The target is odorant-binding protein 4 from Acrididae.

Target sequence: MFYFYALTFCCLLWLLFHCSVNCSDINIWRECNETYPVPDATLISFRNNGSIPDENNITARCFTDCYGKKTNMLTSDGSFNWTTLEHILSNFKMKHTAMDVLGKCRKDPSDDECMQSYLSLKCVAETILSLINAR

Starting minibinder sequence: ETLVERILKKIGMSEELFERIVDHMPPPDGIDKDSEEGRQKRILAAFFMINRILGMLPEDALLDVAELQ

Folding the sequences together gives this model.
Amino acid sequence: MFYFYALTFCCLLWLLFHCSVNCSDINIWRECNETYPVPDATLISFRNNGSIPDENNITARCFTDCYGKKTNMLTSDGSFNWTTLEHILSNFKMKHTAMDVLGKCRKDPSDDECMQSYLSLKCVAETILSLINAR
Amino acid sequence: ETLVERILKKIGMSEELFERIVDHMPPPDGIDKDSEEGRQKRILAAFFMINRILGMLPEDALLDVAELQ
């Protein structure tokens, strides 16, 4: 009897944990958009083309920095978290090709605010879009 | 209107681009890629990759993706 209640409690905690992960993604988007408001059109451009319309727009670059860091796609210096990236690409048919190309992504030596993070995420998005469109 | 079509309108992605992404998503081991379960799992994998790599899906789109689960 006690084991059945303990197992039920553990299953409920597991379900709450999964809900928290989904809610975490929504909360991350909200936090980043509140700090760095971006128009829907900017994000639509990124989803379809891999880049924002105006790369001089600091607010848009810093939205990508906020989102990339809070989702663990990026480390604190704006470079890739390779463990996270490999996990996300685990369901992608061309994972190994993508990882090879991503190893060549440009690092920006400039001090432009949030530019390294933006360029990292741009490199991933452009790589994936190029691979699915080329074939 | 299907739920997938509603999500794609919310995120401004064409059906053509989305289907190309799905075509690059293999099914889980032991599941036929063309079965109903196989296709649904490939669609979910595509949306999760889109969210993390192509772009930061807005709250109302994420709620619709959760409804697919």

All structures and binding effects here are computed, not measured, and may be mistaken.

Q: What does the binder loop mutation G55S do?

A: The modelled interface deteriorates. Gly55 hydrogen-bonds to target Arg47 through its backbone, and serine also bonds to that arginine while resting against it. These contacts do not explain the loss, though the loop may need glycine's flexibility. The starting design remains the reference, the best so far, on which each step builds.

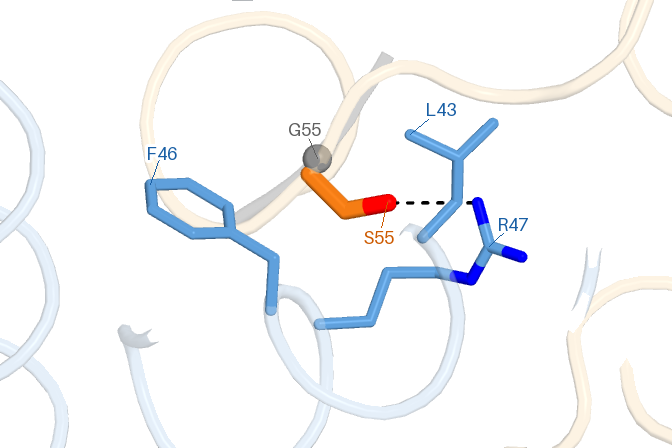
G55S near target Leu43, Phe46 and Arg47, with the old side chain gray, the new one orange and target residues blue. Dashes in these pictures mark polar contacts in a single prediction; the text counts only contacts that most of the models share.

Q: How does G12S+L54K, in two binder loops, fare?

A: It is predicted to be strongly deleterious. In the reference, Gly12 bonds to target Asn48, and Leu54 lies against target Arg47, Ala125 and Leu129. The variant has no reliable pose. Lysine plausibly suits neither a nonpolar patch nor a neighboring arginine, but G12S may contribute.

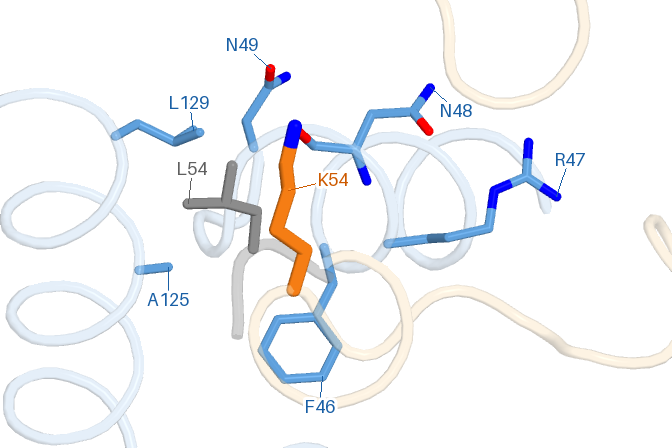
L54K with target Arg47, Ala125 and Leu129.

Q: What follows from L62F+L63Q in the binder's fourth helix?

A: Predicted affinity is about the same, so the reference stays. Phe62 keeps leucine's contact with target Ile26 and trades target Asp25 for Asn22. Gln63 lets go of Ile26, suggesting that this second contact is dispensable.

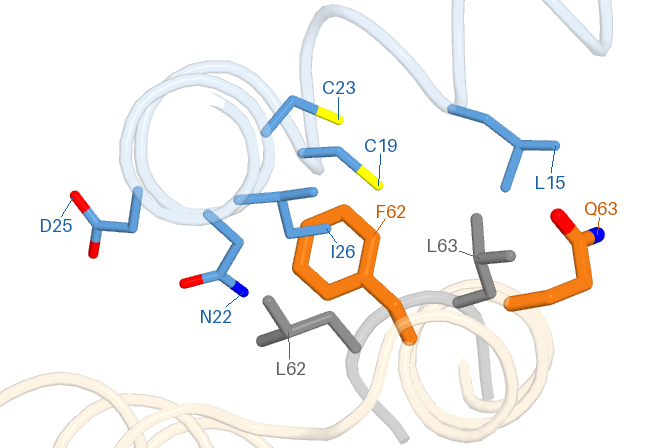
L62F+L63Q near target Asn22, Asp25 and Ile26.

Q: What about R20Y+M25D+P58W, in the second helix and two loops?

A: The modelled interface deteriorates sharply, leaving no trustworthy pose. In the reference, Arg20 bonds to target Asn133, Met25 meets target Asn91 and Phe92, and Pro58 rests on target Trp29. A charge beside Phe92 or a bulky replacement for rigid proline could each be costly, but this step cannot separate the three mutations.

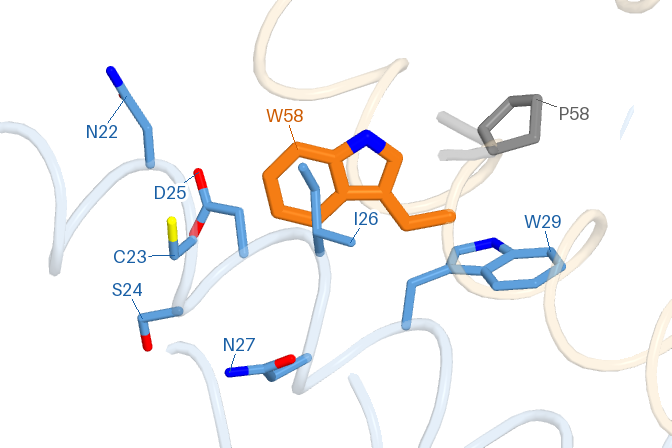
P58W laid onto the earlier design's pose, near target Asp25, Ile26 and Trp29.

Q: How does M25F+F48H, in a loop and the third helix, compare?

A: Predicted affinity is higher, and this becomes the reference. Like methionine, Phe25 touches target Asn91 and Phe92, where its ring may fit the aromatic neighbor better. His48 only grazes target Ile88, while Phe48 had no stable partner. Binder Met49 also gains contact with target Ile128, and binder Arg52 with target Met73. Neither mutation can be credited alone.

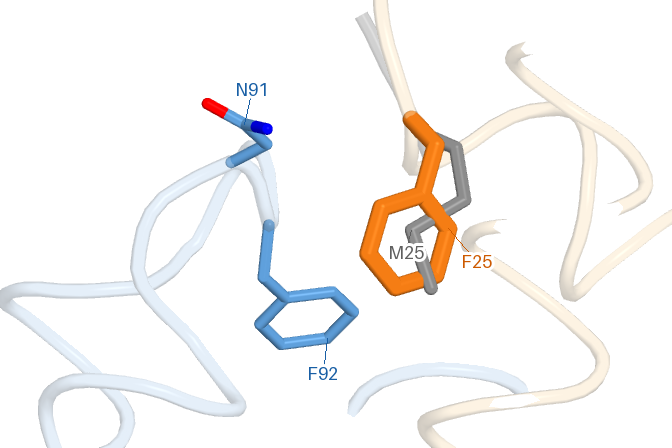
M25F beside target Asn91 and Phe92.

Q: What is the effect of L63S in the fourth helix?

A: It is predicted to be neutral and is not kept. Leu63 leans on target Ile26, which the small, polar serine hardly reaches. That nonpolar contact apparently contributes little.

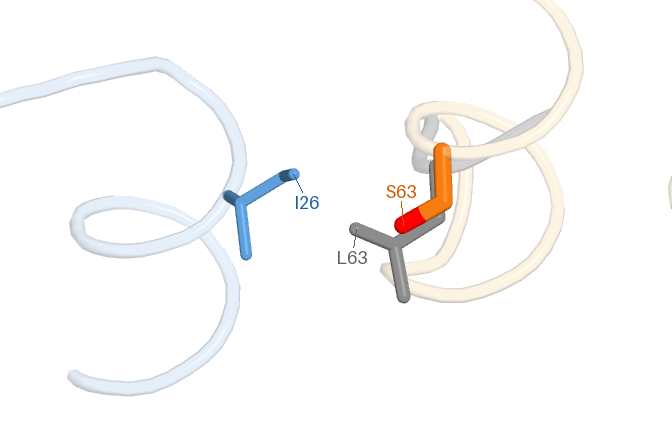
L63S beside target Ile26.

Q: And L63M at the same position?

A: The modelled interface is about as good as before, and leucine stays. Methionine is long and nonpolar, yet it too only brushes target Ile26, reinforcing the impression of a tolerant position.

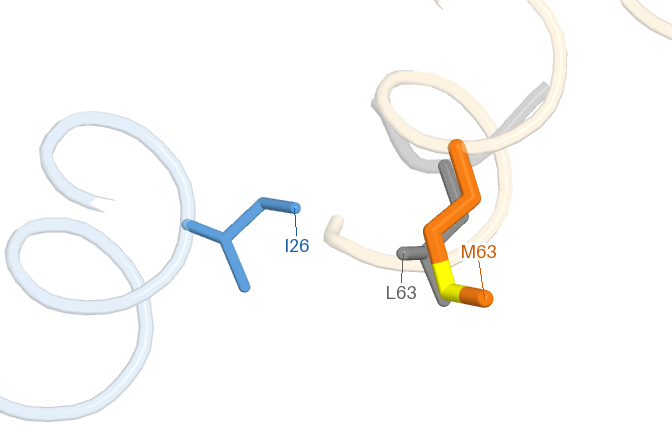
L63M beside target Ile26.

Q: What happens with E16F+I21S+L54V, in the second helix and a loop?

A: Predicted affinity is lower. Phe16 scarcely reaches target Asn133, where glutamate had no steady partner. Ser21 still meets target Ile132 but offers less nonpolar surface than isoleucine. Val54 retains target Ala125 and Leu129, while its backbone bond to target Arg47 gives way to simple contact. The smaller side chains may cover this hydrophobic face less well.

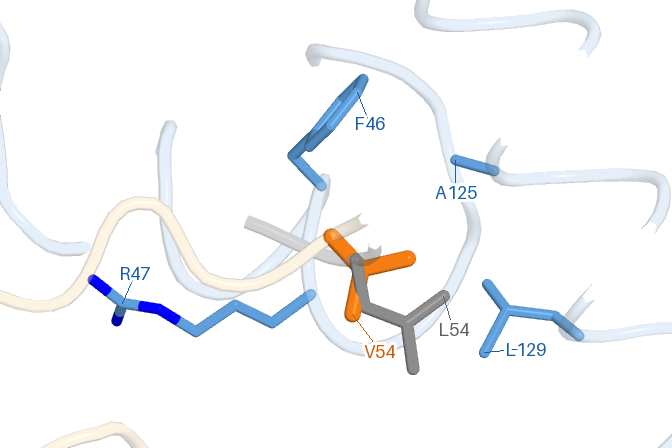
L54V among target Phe46, Arg47, Ala125 and Leu129.

Q: What does H24S+P26D+A45M, spanning the second and third helices, produce?

A: The modelled interface improves, and all three mutations are carried forward. Ser24 gives up histidine's contacts with target Met94 and Ile132 but keeps target Phe92 and the backbone bond to target Lys93. Pro26 only skimmed the target, whereas Asp26 lies against Lys93 and forms a backbone-to-backbone bond with target Asn91. Met45 also reaches Asn91, where alanine had no steady hold. Replacing proline frees a backbone NH, which may help, although no mutation is isolated.

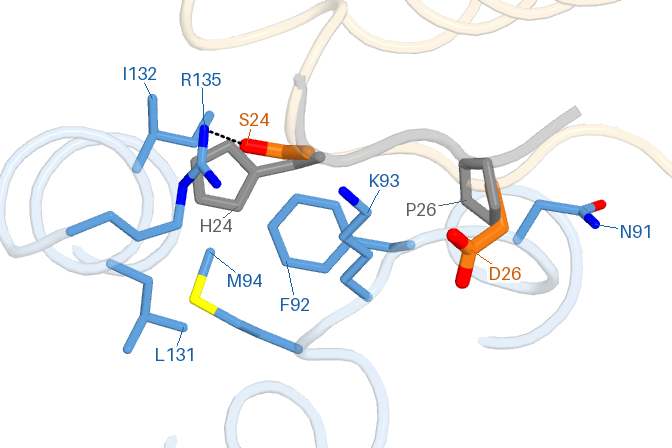
H24S+P26D near target Asn91, Phe92, Lys93 and Met94.

Q: How does the loop mutation K33R affect the design?

A: Predicted affinity is essentially unchanged, and lysine stays. Lys33 has no lasting target contact. Arginine brings its positive charge near target Lys93, with no evident penalty.

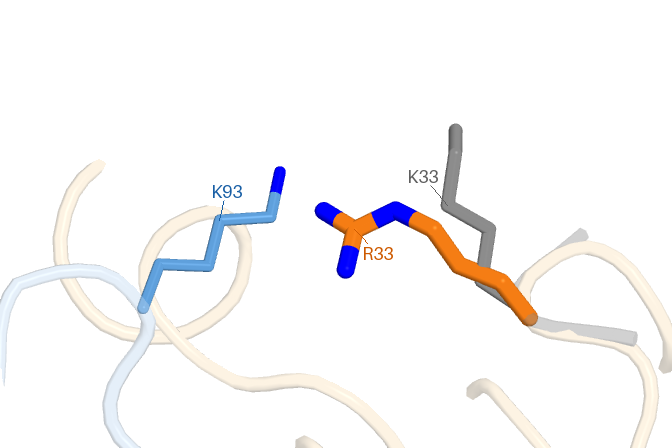
K33R near target Lys93.

Q: What results from F25N+L54W+L63Y, in two loops and the fourth helix?

A: The combination is predicted to be deleterious. Asn25 largely loses phenylalanine's hold on target Asn91 and Phe92, while Tyr63 keeps target Ile26. Trp54 extends to target Ile128 and Ile132, but binder Met49 loses target Ile88 and Ile128, and binder Ile53 loses target Leu85. Tryptophan may crowd its neighbors, and the missing ring at position 25 may also matter.

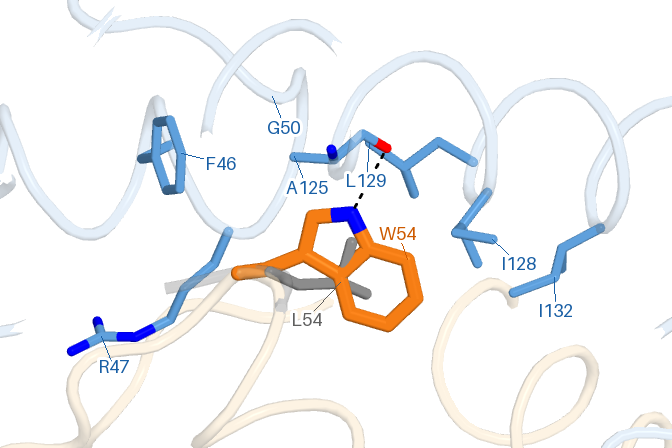
L54W among target Arg47, Ala125, Ile128, Leu129 and Ile132.

Q: Where does I21T+E59L+V65A, in the second and fourth helices, lead?

A: The modelled interface deteriorates. Thr21 still touches target Ile132, but Leu59 loses glutamate's salt bridge to target Arg30, and Ala65 no longer reaches target Asn22. The pose shifts, and binder Asn51 loses its bonds to target Asp25 and Tyr67. The missing charge pair is one plausible cause.

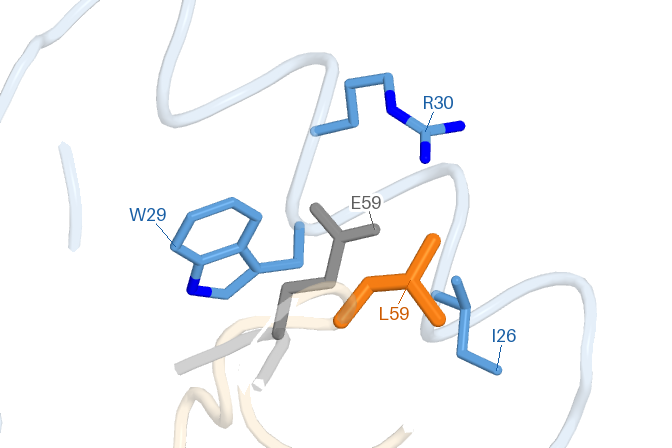
E59L near target Ile26, Trp29 and Arg30.

Q: What comes of the loop mutation P27Y?

A: It is predicted to be neutral, leaving the reference as it is. Pro27 only grazes target Asn91, and tyrosine finds no stable partner, so there seems little to lose or gain.

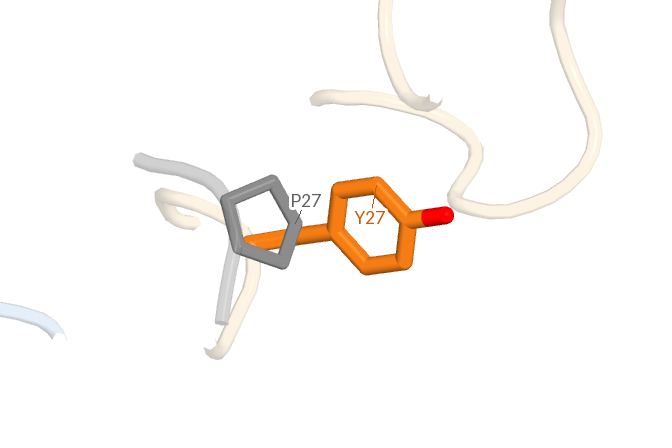
P27Y, with no target residue close enough to be drawn.

Q: How does M56G, in the loop after the third helix, fare?

A: It is predicted to be beneficial and gives the new reference. Glycine keeps the backbone bond to target Arg47 but gives up methionine's contacts with target Phe63, Thr64 and Tyr67. Binder Met13 and Leu54 now rest against Arg47, although Leu54 loses its backbone bond there, and binder Glu59 adds packing against target Arg30. The gain belongs to this mutation alone, perhaps because glycine relieves crowding or lets the loop settle.

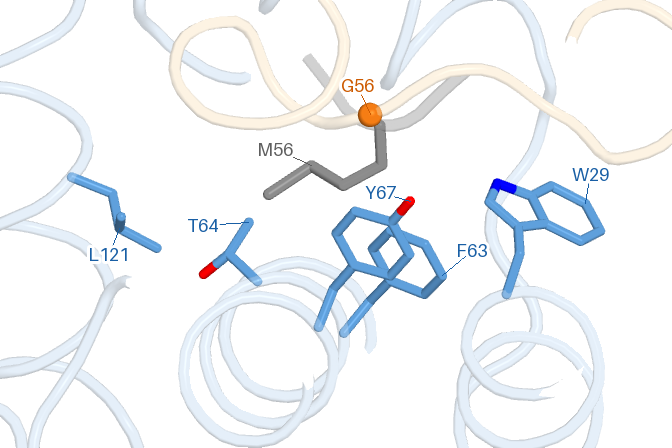
M56G near target Trp29, Phe63, Thr64 and Tyr67.

Q: What does M13W+H48D, in the first loop and third helix, do?

A: Predicted affinity is much lower. Like the residues they replace, Trp13 touches target Arg47 and Asp48 skims target Ile88. Nearby, binder Met49 loses Ile88 and binder Ile50 loses Arg47. Extra bulk or a charge beside a nonpolar patch may be responsible, but the contacts do not explain so large a drop.

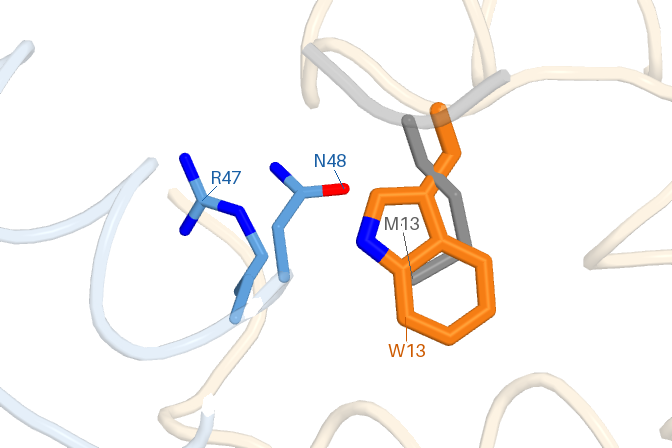
M13W beside target Arg47 and Asn48.

Q: What is the outcome of R52K+E59L+L63D, in the last two helices?

A: The modelled interface deteriorates. Lys52 preserves arginine's salt bridge to target Asp25 but loses target Thr71. Leu59 cannot pair with target Arg30, and Asp63 nearly leaves target Ile26. Both steps containing E59L fall behind, which suggests that its salt bridge matters, though neither tests it alone.

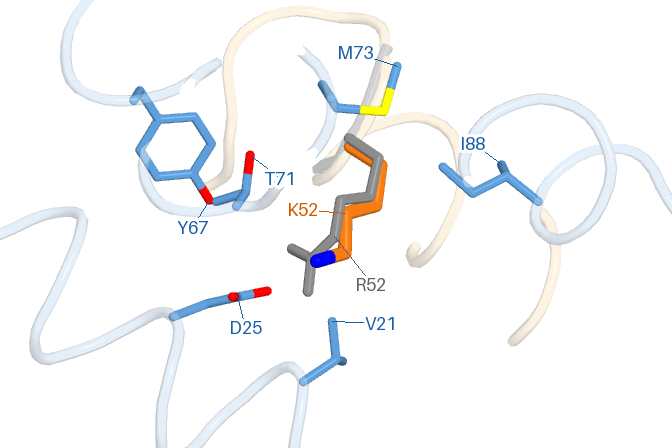
R52K among target Asp25, Thr71, Met73 and Ile88.

Q: How does S24M+N51R+G56Q, in the middle helices and a loop, compare?

A: Predicted affinity is lower, so the reference stands. Met24 gains target Met94 but loses serine's bond to target Arg135. Arg51 replaces asparagine's bonds to target Asp25 and Tyr67 with a salt bridge to Asp25, while binder Arg52 loses its own, suggesting competition. Gln56 reaches target Trp29, Phe63 and Tyr67, possibly restoring the crowding that glycine eased.

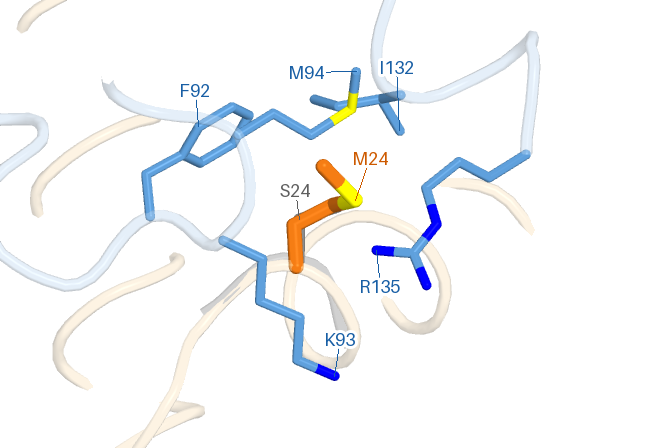
S24M near target Phe92, Lys93, Met94 and Arg135.

The best design carries H24S+M25F+P26D+A45M+F48H+M56G. Its interface is modelled with confidence, and its predicted affinity is much higher than that of the start.

Final sequence: ETLVERILKKIGMSEELFERIVDSFDPPDGIDKDSEEGRQKRILMAFHMINRILGGLPEDALLDVAELQ

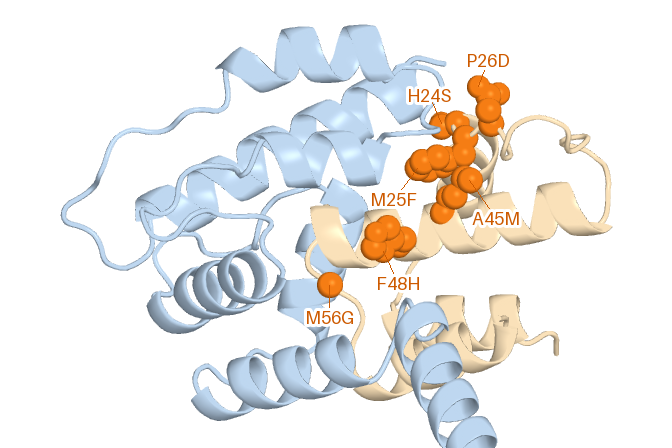
The final complex, with the target pale blue, the binder pale orange and side chains that differ from the start as orange spheres.

The predictions favor a nonpolar center, with binder Met49, Ile53 and Leu54 covering the target surface formed by Ile88, Leu89, Val124, Ala125, Ile128 and Leu129, and binder Ile21 meeting target Ile132. Along the target's Asn91 to Lys93 loop, they favor a small residue at binder position 24, an aromatic at 25, a backbone able to hydrogen-bond at 26 and methionine at 45, all inferred from combined mutations. Polar contacts complete the site: binder Asn51 and Arg52 engage target Asp25, and an acid at binder position 59 pairs with target Arg30. Near target Arg47, single mutations support glycine at binder positions 55 and 56.

The predictions disfavor combinations that replace binder Leu54 with something charged, smaller or bulkier, make position 25 polar, remove the acid at 59, put a second arginine beside Arg52, or pair tryptophan at 13 with aspartate at 48. Binder positions 27, 33 and 63 tolerate the single mutations tried, without predicted gain.